Side-chain swaps in an antibody Fv against a GNAT acetyltransferase

The target was an acetyltransferase (GNAT) domain-containing protein from Bacillaceae, possibly a single domain of it. The site comprised one face of a helix, the loop following it, and neighbouring strand and loop residues.

Target sequence: MDEITVAQMTFEEISPIVPYVIKGRMRVRNTENTIWFGAKLGDEIVGVVSCVLRRSYVYYNSDFVRKEYRKKGIYARLFEERDKFVLTLNRDLIKAKCTPNSLNHYLKNGFVATAKGRSLTPVERRI

Starting Fv: VH: QVQLVQSGAEVKKPGASVKVSCKAFGYTFTDHLIHWVRQAPGQGLEWVGWIFPDSGFTNYAQKFQGRVTMTRDTSISTAYMELSRLRSDDTAVYYCARLPRRPSRTWIWGQGTMVTVSS VL: DIQMTQSPSSVSASVGDRVTIACRASESIDDYLNWYQQRPGKAPQLLIYAASRLQSGVPSRFSGSGSGTDFTLTINSLQPEDFATYYCQQNVTLKLTFGGGTKLEIK

This is the structural model for those sequences.
């Protein structure tokens, strides 16, 4: 397998993946409190996650890996890098809203569902 | 025995650069942000920026964007702040700090590094 | 960015006095406010975190109050070692901002 690198990045660095995210019917929202993590193969951005620093918790968002790069452990690496950064933050609660595709990974990483969702399942993890 | 130990005082001429080091002891260097804060003589505290040692990612105060570079060497648990194109109003004590996060209440500031810019 | 406004900039007081220092944030920071003490020639030291909680080893004559935008540090019955400069600092964001400081001088 070639050199996939996973690192914290600026929005400008991850922005080439935005057309793929939108094609997947997901929104991309960048604010001054959004921190991005990307996966690169060479110069190509193949996956992204983000977290948003909110007043009382951290919100996990924008979990996406391009279709042809899935099932190669990239998502797990992105998730781990985001977790490492979030542990440095001044918050003790993480929240997210999971698609059916992401829910199992969140549950495996110590998140618990907080309600029944229609299309998205709200989850949280106290840290 | 958690502590941050900084490099010694520097005297520089206008236009030069300075690089201050901050070595961490007694904790896992890559688990915590390092903030840099400065204080001109008789003045208040001014935030310069932070670095996350694990990733090397940085965020700088707008005032210093373009003149400051923060780096680290994780093999020796050391963070660095380099300030270029020095001018007399950069004369200050420069601190590195690991600030408290929840649930930890431990905070550590380095002892400070005096940087004097004079002709 | 969140501006922190501290008042007064200096105060003269005697041992045994009660002193109150104010800090105002330009927008709500809930209780994400620290107070530091800085003695001459020393690095700042944390006194109060989360607006009102005393750091370990800090004498009970120090107290903090407030939430949202308006905060107060109170020192009851000043001691000689309390003559120092005091700073408030918000940490609701990673872009830290500090108040301008209050120098507490002996009368």
């Amino acid at each position: 397998m070639d050199e996939i690198t996973v690192a914290q990045m600026t929005f400008e660095e991850i922005s080439p993946i935005v057309p793929y995210v939108i094609k997947g019917r997901m929104r991309v929202r960048n604010t001054e409190n959004t921190i991005w993590f990307g996966a690169k193969l060479g110069d190509e951005i193949v996956g992204v996650v983000s977290c948003v620093l909110r007043r009382s918790y951290v919100y996990y968002n924008s979990d996406f890996v391009r279709k042809e790069y899935r099932k190669k452990g990239i998502y797990a690496r992105l998730f781990e890098e985001r977790d490492k950064f979030v542990l440095t933050l001044n918050r003790d609660l993480i929240k997210a809203k999971c698609t059916p595709n992401s829910l199992n990974h969140y549950l495996k990483n110590g998140f618990v569902a907080t309600a029944k969702g229609r299309s998205l399942t709200p989850v949280e993890r106290r840290i | 025995q958690v502590q941050l130990v900084q490099s010694g005082a520097e005297v520089k001429k206008p236009g030069a650069s300075v690089k201050v080091s901050c070595k961490a002891f007694g904790y896992t260097f890559t688990d915590h942000l390092i903030h840099w804060v400065r204080q001109a003589p008789g003045q208040g505290l001014e935030w310069v920026g932070w670095i996350f040692p694990d990733s090397g990612f940085t965020n700088y105060a707008q005032k210093f964007q373009g003149r400051v570079t923060m780096t680290r060497d994780t093999s020796i648990s050391t963070a660095y702040m380099e300030l270029s194109r020095l001018r007399s109003d950069d004369t200050a004590v420069y601190y590195c700090a690991r600030l408290p996060r929840r649930p930890s209440r431990t905070w550590i500031w380095g002892q400070g590094t005096m940087v004097t810019v004079s002709s | 960015d969140i501006q922190m406004t501290q008042s007064p900039s200096s105060v003269s007081a005697s041992v045994g006095d009660r002193v109150t220092i104010a800090c105002r944030a330009s927008e709500s920071i809930d209780d994400y406010l620290n107070w530091y003490q800085q003695r001459p020639g020393k690095a700042p030291q944390l006194l109060i975190y989360a607006a009102s909680r005393l750091q370990s080893g800090v004498p009970s004559r120090f107290s903090g109050s407030g939430s949202g935008t308006d905060f107060t540090l109170t020192i009851n019955s000043l001691q000689p070692e309390d003559f120092a400069t005091y700073y408030c600092q918000q940490n609701v964001t990673l872009k830290l901002t500090f108040g301008g400081g209050t120098k507490l001088e002996i009368k």

Residues are numbered sequentially along each chain. All structures and changes in binding were computed, not measured.

In the starting design, which served as the first lead, heavy-chain Trp50 and Phe52 lay against the target helix around Phe85, while heavy-chain Phe57 covered target Gln8, Met9 and Thr10. The light chain met target Arg55 and the loop from Leu89 to Arg91.

The predicted affinity of the heavy-chain F52L + light-chain V92W mutant came out far behind that of the starting design. Phe52, in CDR-H2, had rested on target Lys84, Phe85 and Thr88, and Val92, in CDR-L3, had made a backbone hydrogen bond to target Arg91. The mutant could not be placed reliably, so the effects of the lost ring and the added bulk could not be separated.

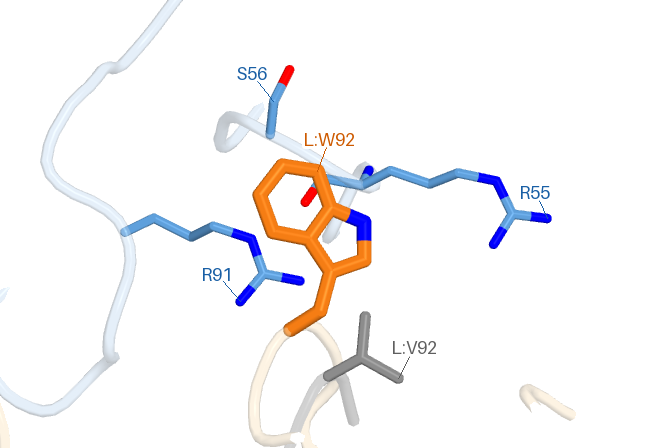
Light-chain V92W near target Arg55, Ser56 and Arg91, with the old side chain gray, the new one orange and target residues blue. Each close-up shows one of several predicted models, with close polar atoms joined by dashes; the description keeps to bonds found in a majority of the models.

Introducing heavy-chain D54Y + P103R improved predicted binding. Asp54, in CDR-H2, had formed a salt bridge with target Lys84 but sat close to the like-charged Glu81. Tyr54 packed against Lys84 instead, plausibly relieving that repulsion. In CDR-H3, Arg103 only grazed target Asn90 and Asp92, where proline had made no steady contact. Neither swap was tested alone, and both entered the current lead.

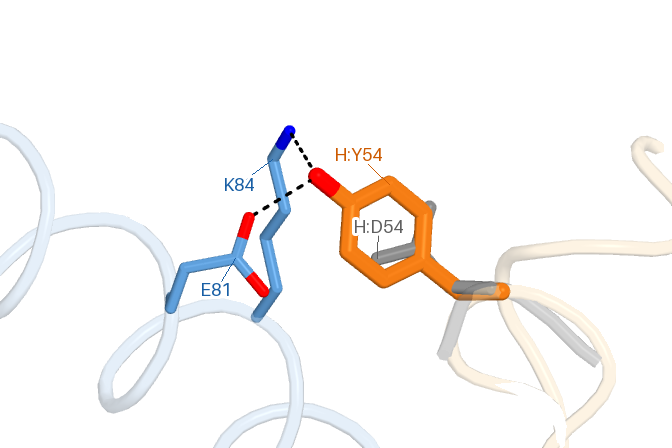
Heavy-chain D54Y with target Glu81 and Lys84.

Heavy-chain R102G left the modelled Fv about as sticky toward the target as the current lead. This CDR-H3 arginine had leaned on target Ile127, whereas glycine made a backbone-to-backbone hydrogen bond with target Leu89. Light-chain Asn91 also lost a hydrogen bond to target Asn90. The gain and losses may have cancelled, and Arg102 was retained.

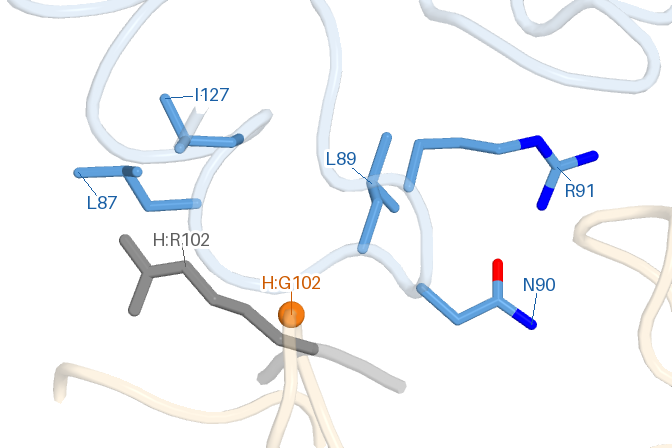
Heavy-chain R102G with target Leu87, Leu89, Asn90, Arg91 and Ile127.

In predicted binding, the heavy-chain F52D mutant was severely impaired. The ring had covered target Lys84, Phe85 and Thr88, and with aspartate no dependable pose emerged. Burying a carboxylate against this largely nonpolar patch would probably be costly. Together with the earlier leucine-containing mutant, this suggested a need for the aromatic ring, which stayed.

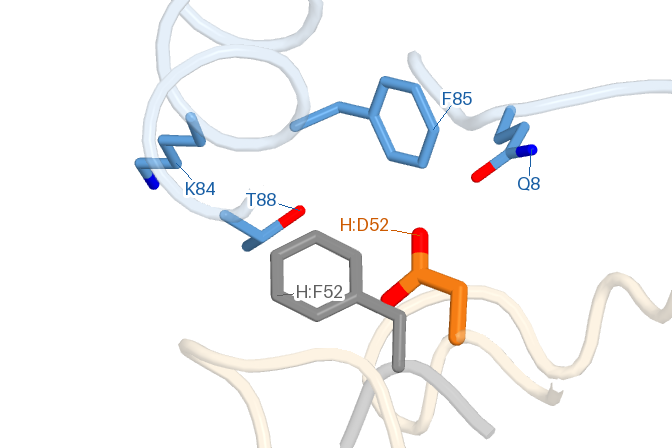
Heavy-chain F52D with target Gln8, Lys84, Phe85 and Thr88.

Set against the current lead, heavy-chain S55N came out ahead in computed affinity. Ser55, in CDR-H2, had hydrogen-bonded to target Gln8 at the start but only brushed it in the current lead. Asparagine restored the bond, probably because its amide reaches farther. The swap was carried forward, although light-chain Asn91 lost a hydrogen bond to target Asn90.

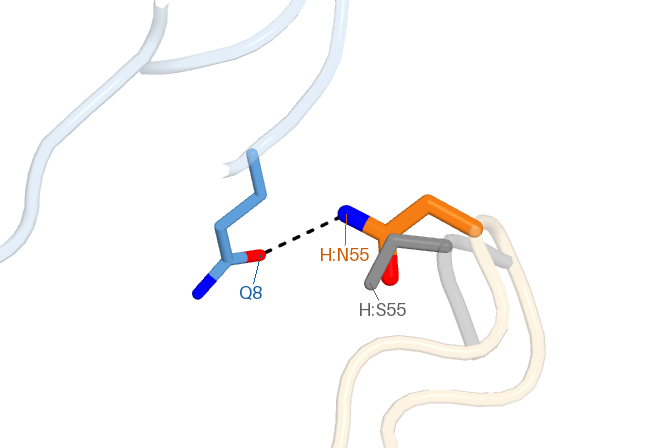
Heavy-chain S55N with target Gln8.

Introducing heavy-chain L33E brought a steep decline in predicted binding. Leu33, in CDR-H1, had packed against target Thr88, and the glutamate mutant had no reliable bound arrangement. A charge beside the nonpolar helix face would likely shed water without finding a compensating partner. Leucine was kept.

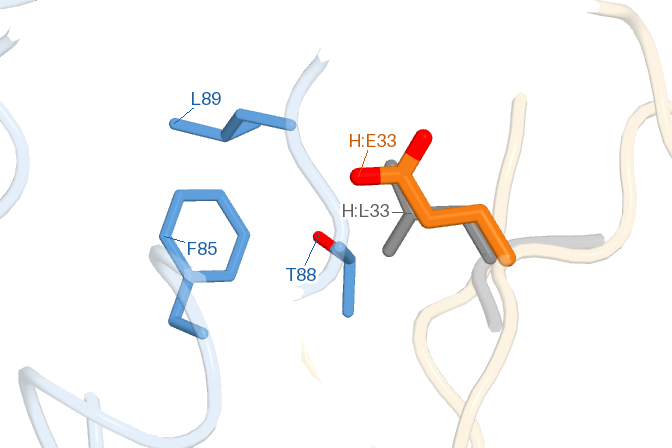
Heavy-chain L33E laid onto the earlier design's pose, with target Phe85, Thr88 and Leu89.

Heavy-chain W50F made the Fv neither more nor less sticky in the prediction. The smaller ring at this CDR-H2 position still met target Phe85. Light-chain Asn91 regained its bond to target Asn90 and light-chain Leu94 reached target Ile35, but heavy-chain Tyr54 and Phe57 lost touch with target Glu81 and Thr10, respectively. Either ring appeared adequate, and Trp50 remained.

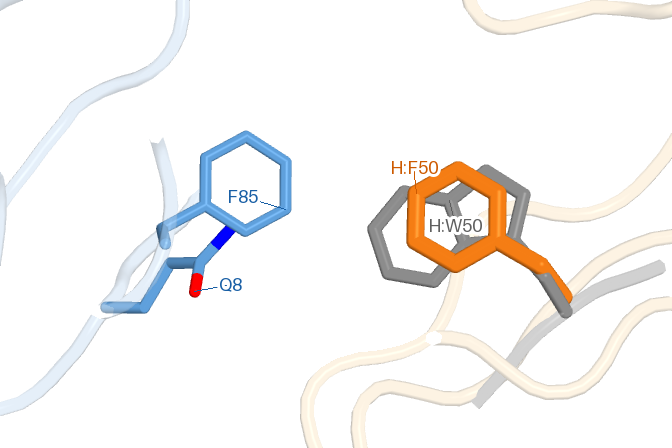
Heavy-chain W50F with target Gln8 and Phe85.

In computed binding, the light-chain N91D mutant was improved. Both residues at this CDR-L3 position made a backbone hydrogen bond to target Asn90, so the contacts did not explain the gain. The new negative charge may have suited a region bearing target Arg55 and Arg91, although no salt bridge appeared. Asp91 joined the current lead.

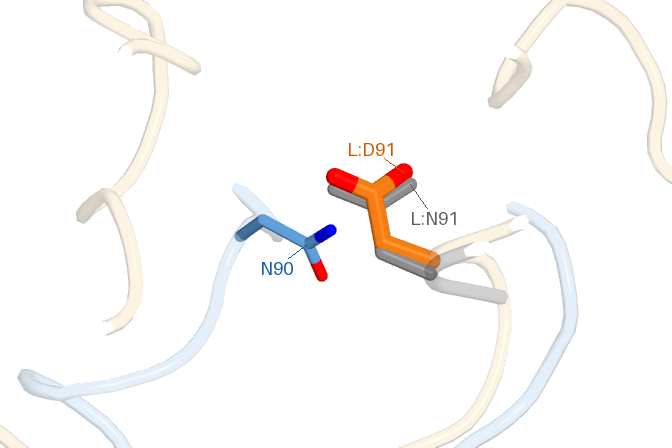
Light-chain N91D with target Asn90.

The expected affinity of heavy-chain R101N + light-chain S28Q came out about even with the current lead. Arg101, in CDR-H3, had hydrogen-bonded to the backbone of target Leu87 and rested on Thr88, while Asn101 lay against target Asn90. Heavy-chain Arg103 took over the Leu87 bond, perhaps cushioning the loss, and heavy-chain Arg102 traded target Leu89 and Ile127 for a backbone bond to Asn90. In CDR-L1, Gln28 met target Arg55 more fully than serine had, but light-chain Tyr32 lost its bond to that residue's backbone. Neither swap was adopted.

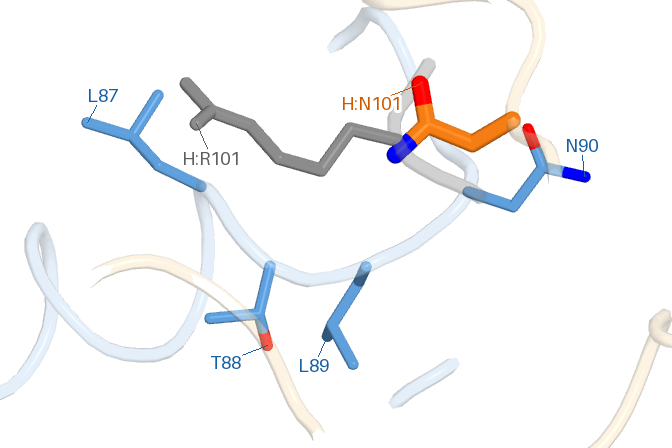
Heavy-chain R101N with target Leu87, Thr88, Leu89 and Asn90.

Introducing heavy-chain F57L caused a large drop in modelled binding. Phe57, in CDR-H2, had spanned target Gln8, Met9 and Thr10, whereas leucine contacted Gln8 and Phe85. Heavy-chain Asn55 and Arg102 lost their bonds to target Gln8 and Leu89, respectively, and new bonds to target Asn90 apparently did not compensate. A flat ring probably covers this stretch better than a branched side chain, and Phe57 stayed.

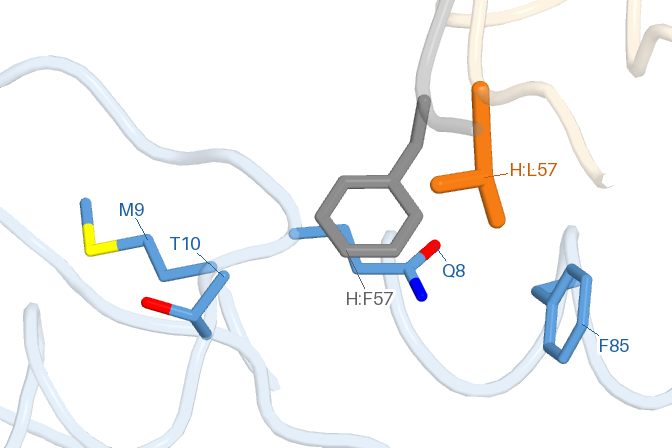
Heavy-chain F57L with target Gln8, Met9, Thr10 and Phe85.

Heavy-chain P100T left the Fv's predicted stickiness much as it was. This CDR-H3 proline had skimmed target Thr88, Leu89 and Asn90, and threonine skimmed only Thr88. Among other shifts, heavy-chain Arg101 lost its packing against target Thr88, while light-chain Asp91 gained a bond to target Asn90. The position seemed to contribute little directly, and proline was retained.

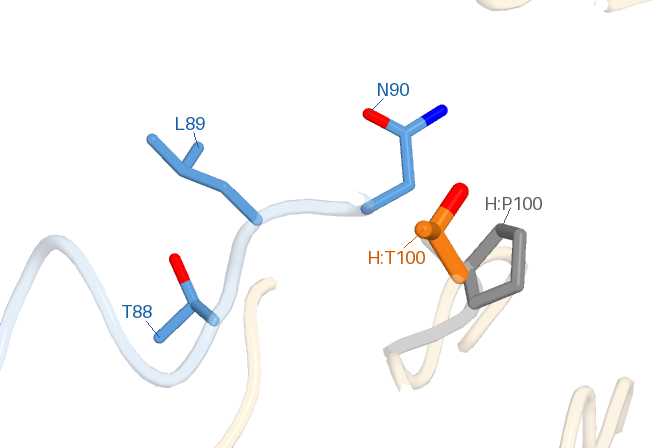
Heavy-chain P100T with target Thr88, Leu89 and Asn90.

In modelled binding, the heavy-chain Y54K mutant was greatly impaired. In the current lead, Tyr54 hydrogen-bonded to target Glu81 and packed against both Glu81 and Lys84. Lysine kept only the contact with Lys84, a residue of like charge. With opposite target charges side by side, aspartate and lysine may each meet repulsion that a neutral ring avoids. Tyrosine was kept.

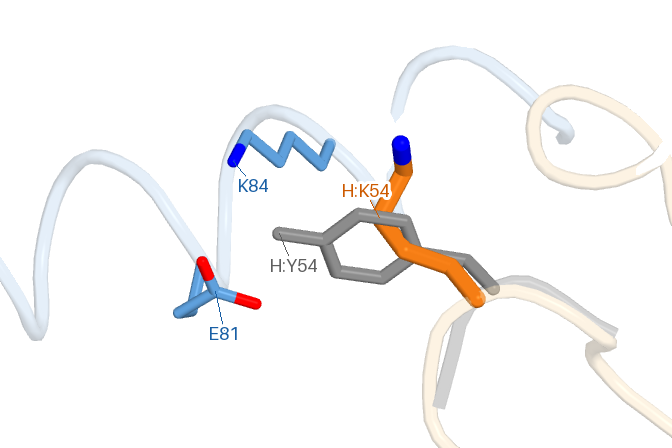
Heavy-chain Y54K with target Glu81 and Lys84.

The computed affinity of heavy-chain D31S came out roughly level with the current lead. Aspartate and serine at this CDR-H1 position each made only glancing contact with target Thr88, suggesting that the charge mattered little at this edge of the site. The swap was not carried forward.

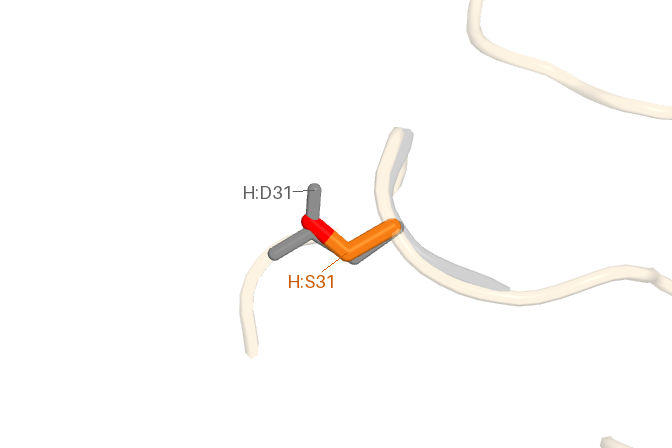
Heavy-chain D31S, with no target residue close enough to be drawn.

Introducing heavy-chain L33Y sharply reduced predicted binding. Leucine had by now settled against both Phe85 and Thr88 of the target, and the tyrosine mutant gave no trustworthy pose. The ring was probably too bulky. Taken with the glutamate result, this pointed to a snug nonpolar space, and Leu33 remained.

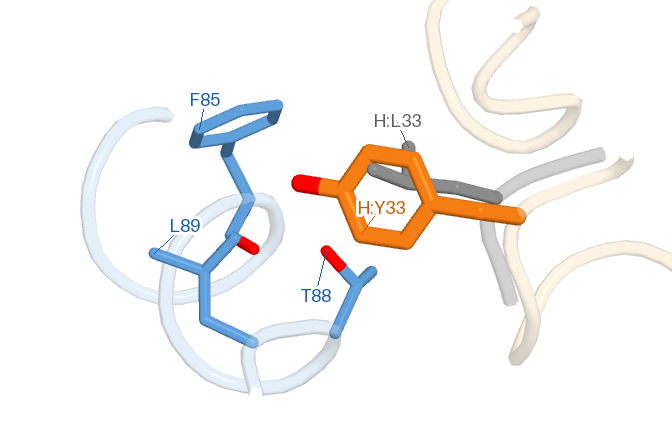
Heavy-chain L33Y laid onto the earlier design's pose, with target Phe85, Thr88 and Leu89.

Heavy-chain F57W rendered the modelled Fv far less sticky toward the target. Tryptophan hydrogen-bonded to target Gln8 and packed against Gln8, Ile35 and Phe85, but gave up Met9 and Thr10. Heavy-chain Asn55 lost its bond to target Gln8, while light-chain Asp91 gained one to target Asn90. Leucine had incurred these losses too, suggesting that phenylalanine's fit mattered more than hydrophobic bulk. The swap was dropped.

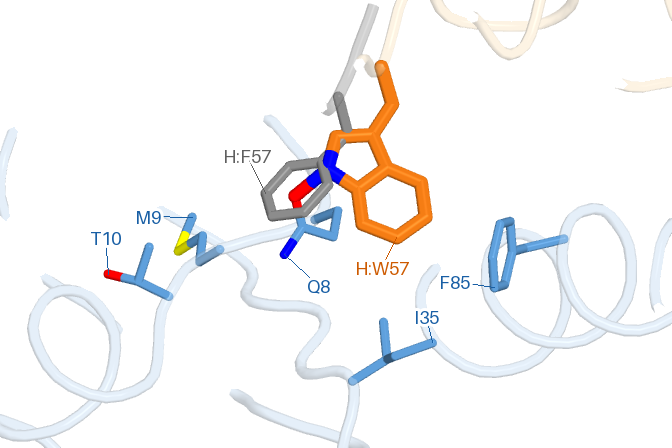
Heavy-chain F57W with target Gln8, Met9, Thr10, Ile35 and Phe85.

The best design overall carried heavy-chain D54Y + S55N + P103R and light-chain N91D, and was predicted to bind far better than the starting Fv, with a confidently modelled interface.

Final Fv: VH: QVQLVQSGAEVKKPGASVKVSCKAFGYTFTDHLIHWVRQAPGQGLEWVGWIFPYNGFTNYAQKFQGRVTMTRDTSISTAYMELSRLRSDDTAVYYCARLPRRRSRTWIWGQGTMVTVSS VL: DIQMTQSPSSVSASVGDRVTIACRASESIDDYLNWYQQRPGKAPQLLIYAASRLQSGVPSRFSGSGSGTDFTLTINSLQPEDFATYYCQQDVTLKLTFGGGTKLEIK

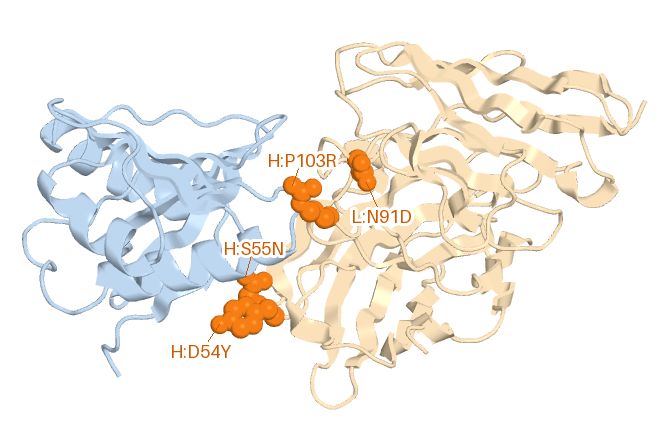
The whole final complex, with the target pale blue, the binder pale orange and side chains that differ from the start as orange spheres.

Overall, the predictions favored a nonpolar core over target Phe85 and Thr88, built from heavy-chain Leu33, Phe52 and either tryptophan or phenylalanine at position 50. Around it, they favored heavy-chain Phe57 across target Gln8 to Thr10, an amide at heavy-chain 55 to reach target Gln8, and a neutral tyrosine at heavy-chain 54 beside target Glu81 and Lys84, though tyrosine's gain came jointly with heavy-chain Arg103. Target Arg55 and the Leu89 to Arg91 loop were met by light-chain Tyr32, Val92, Leu94 and position 91, where aspartate was preferred to asparagine. Heavy-chain 31 and 100 to 102 and light-chain 28 tolerated the swaps tried, without benefit. The predictions argued against acidic residues at heavy-chain 33 or 52, tyrosine at 33, lysine at 54, and either leucine or tryptophan at 57.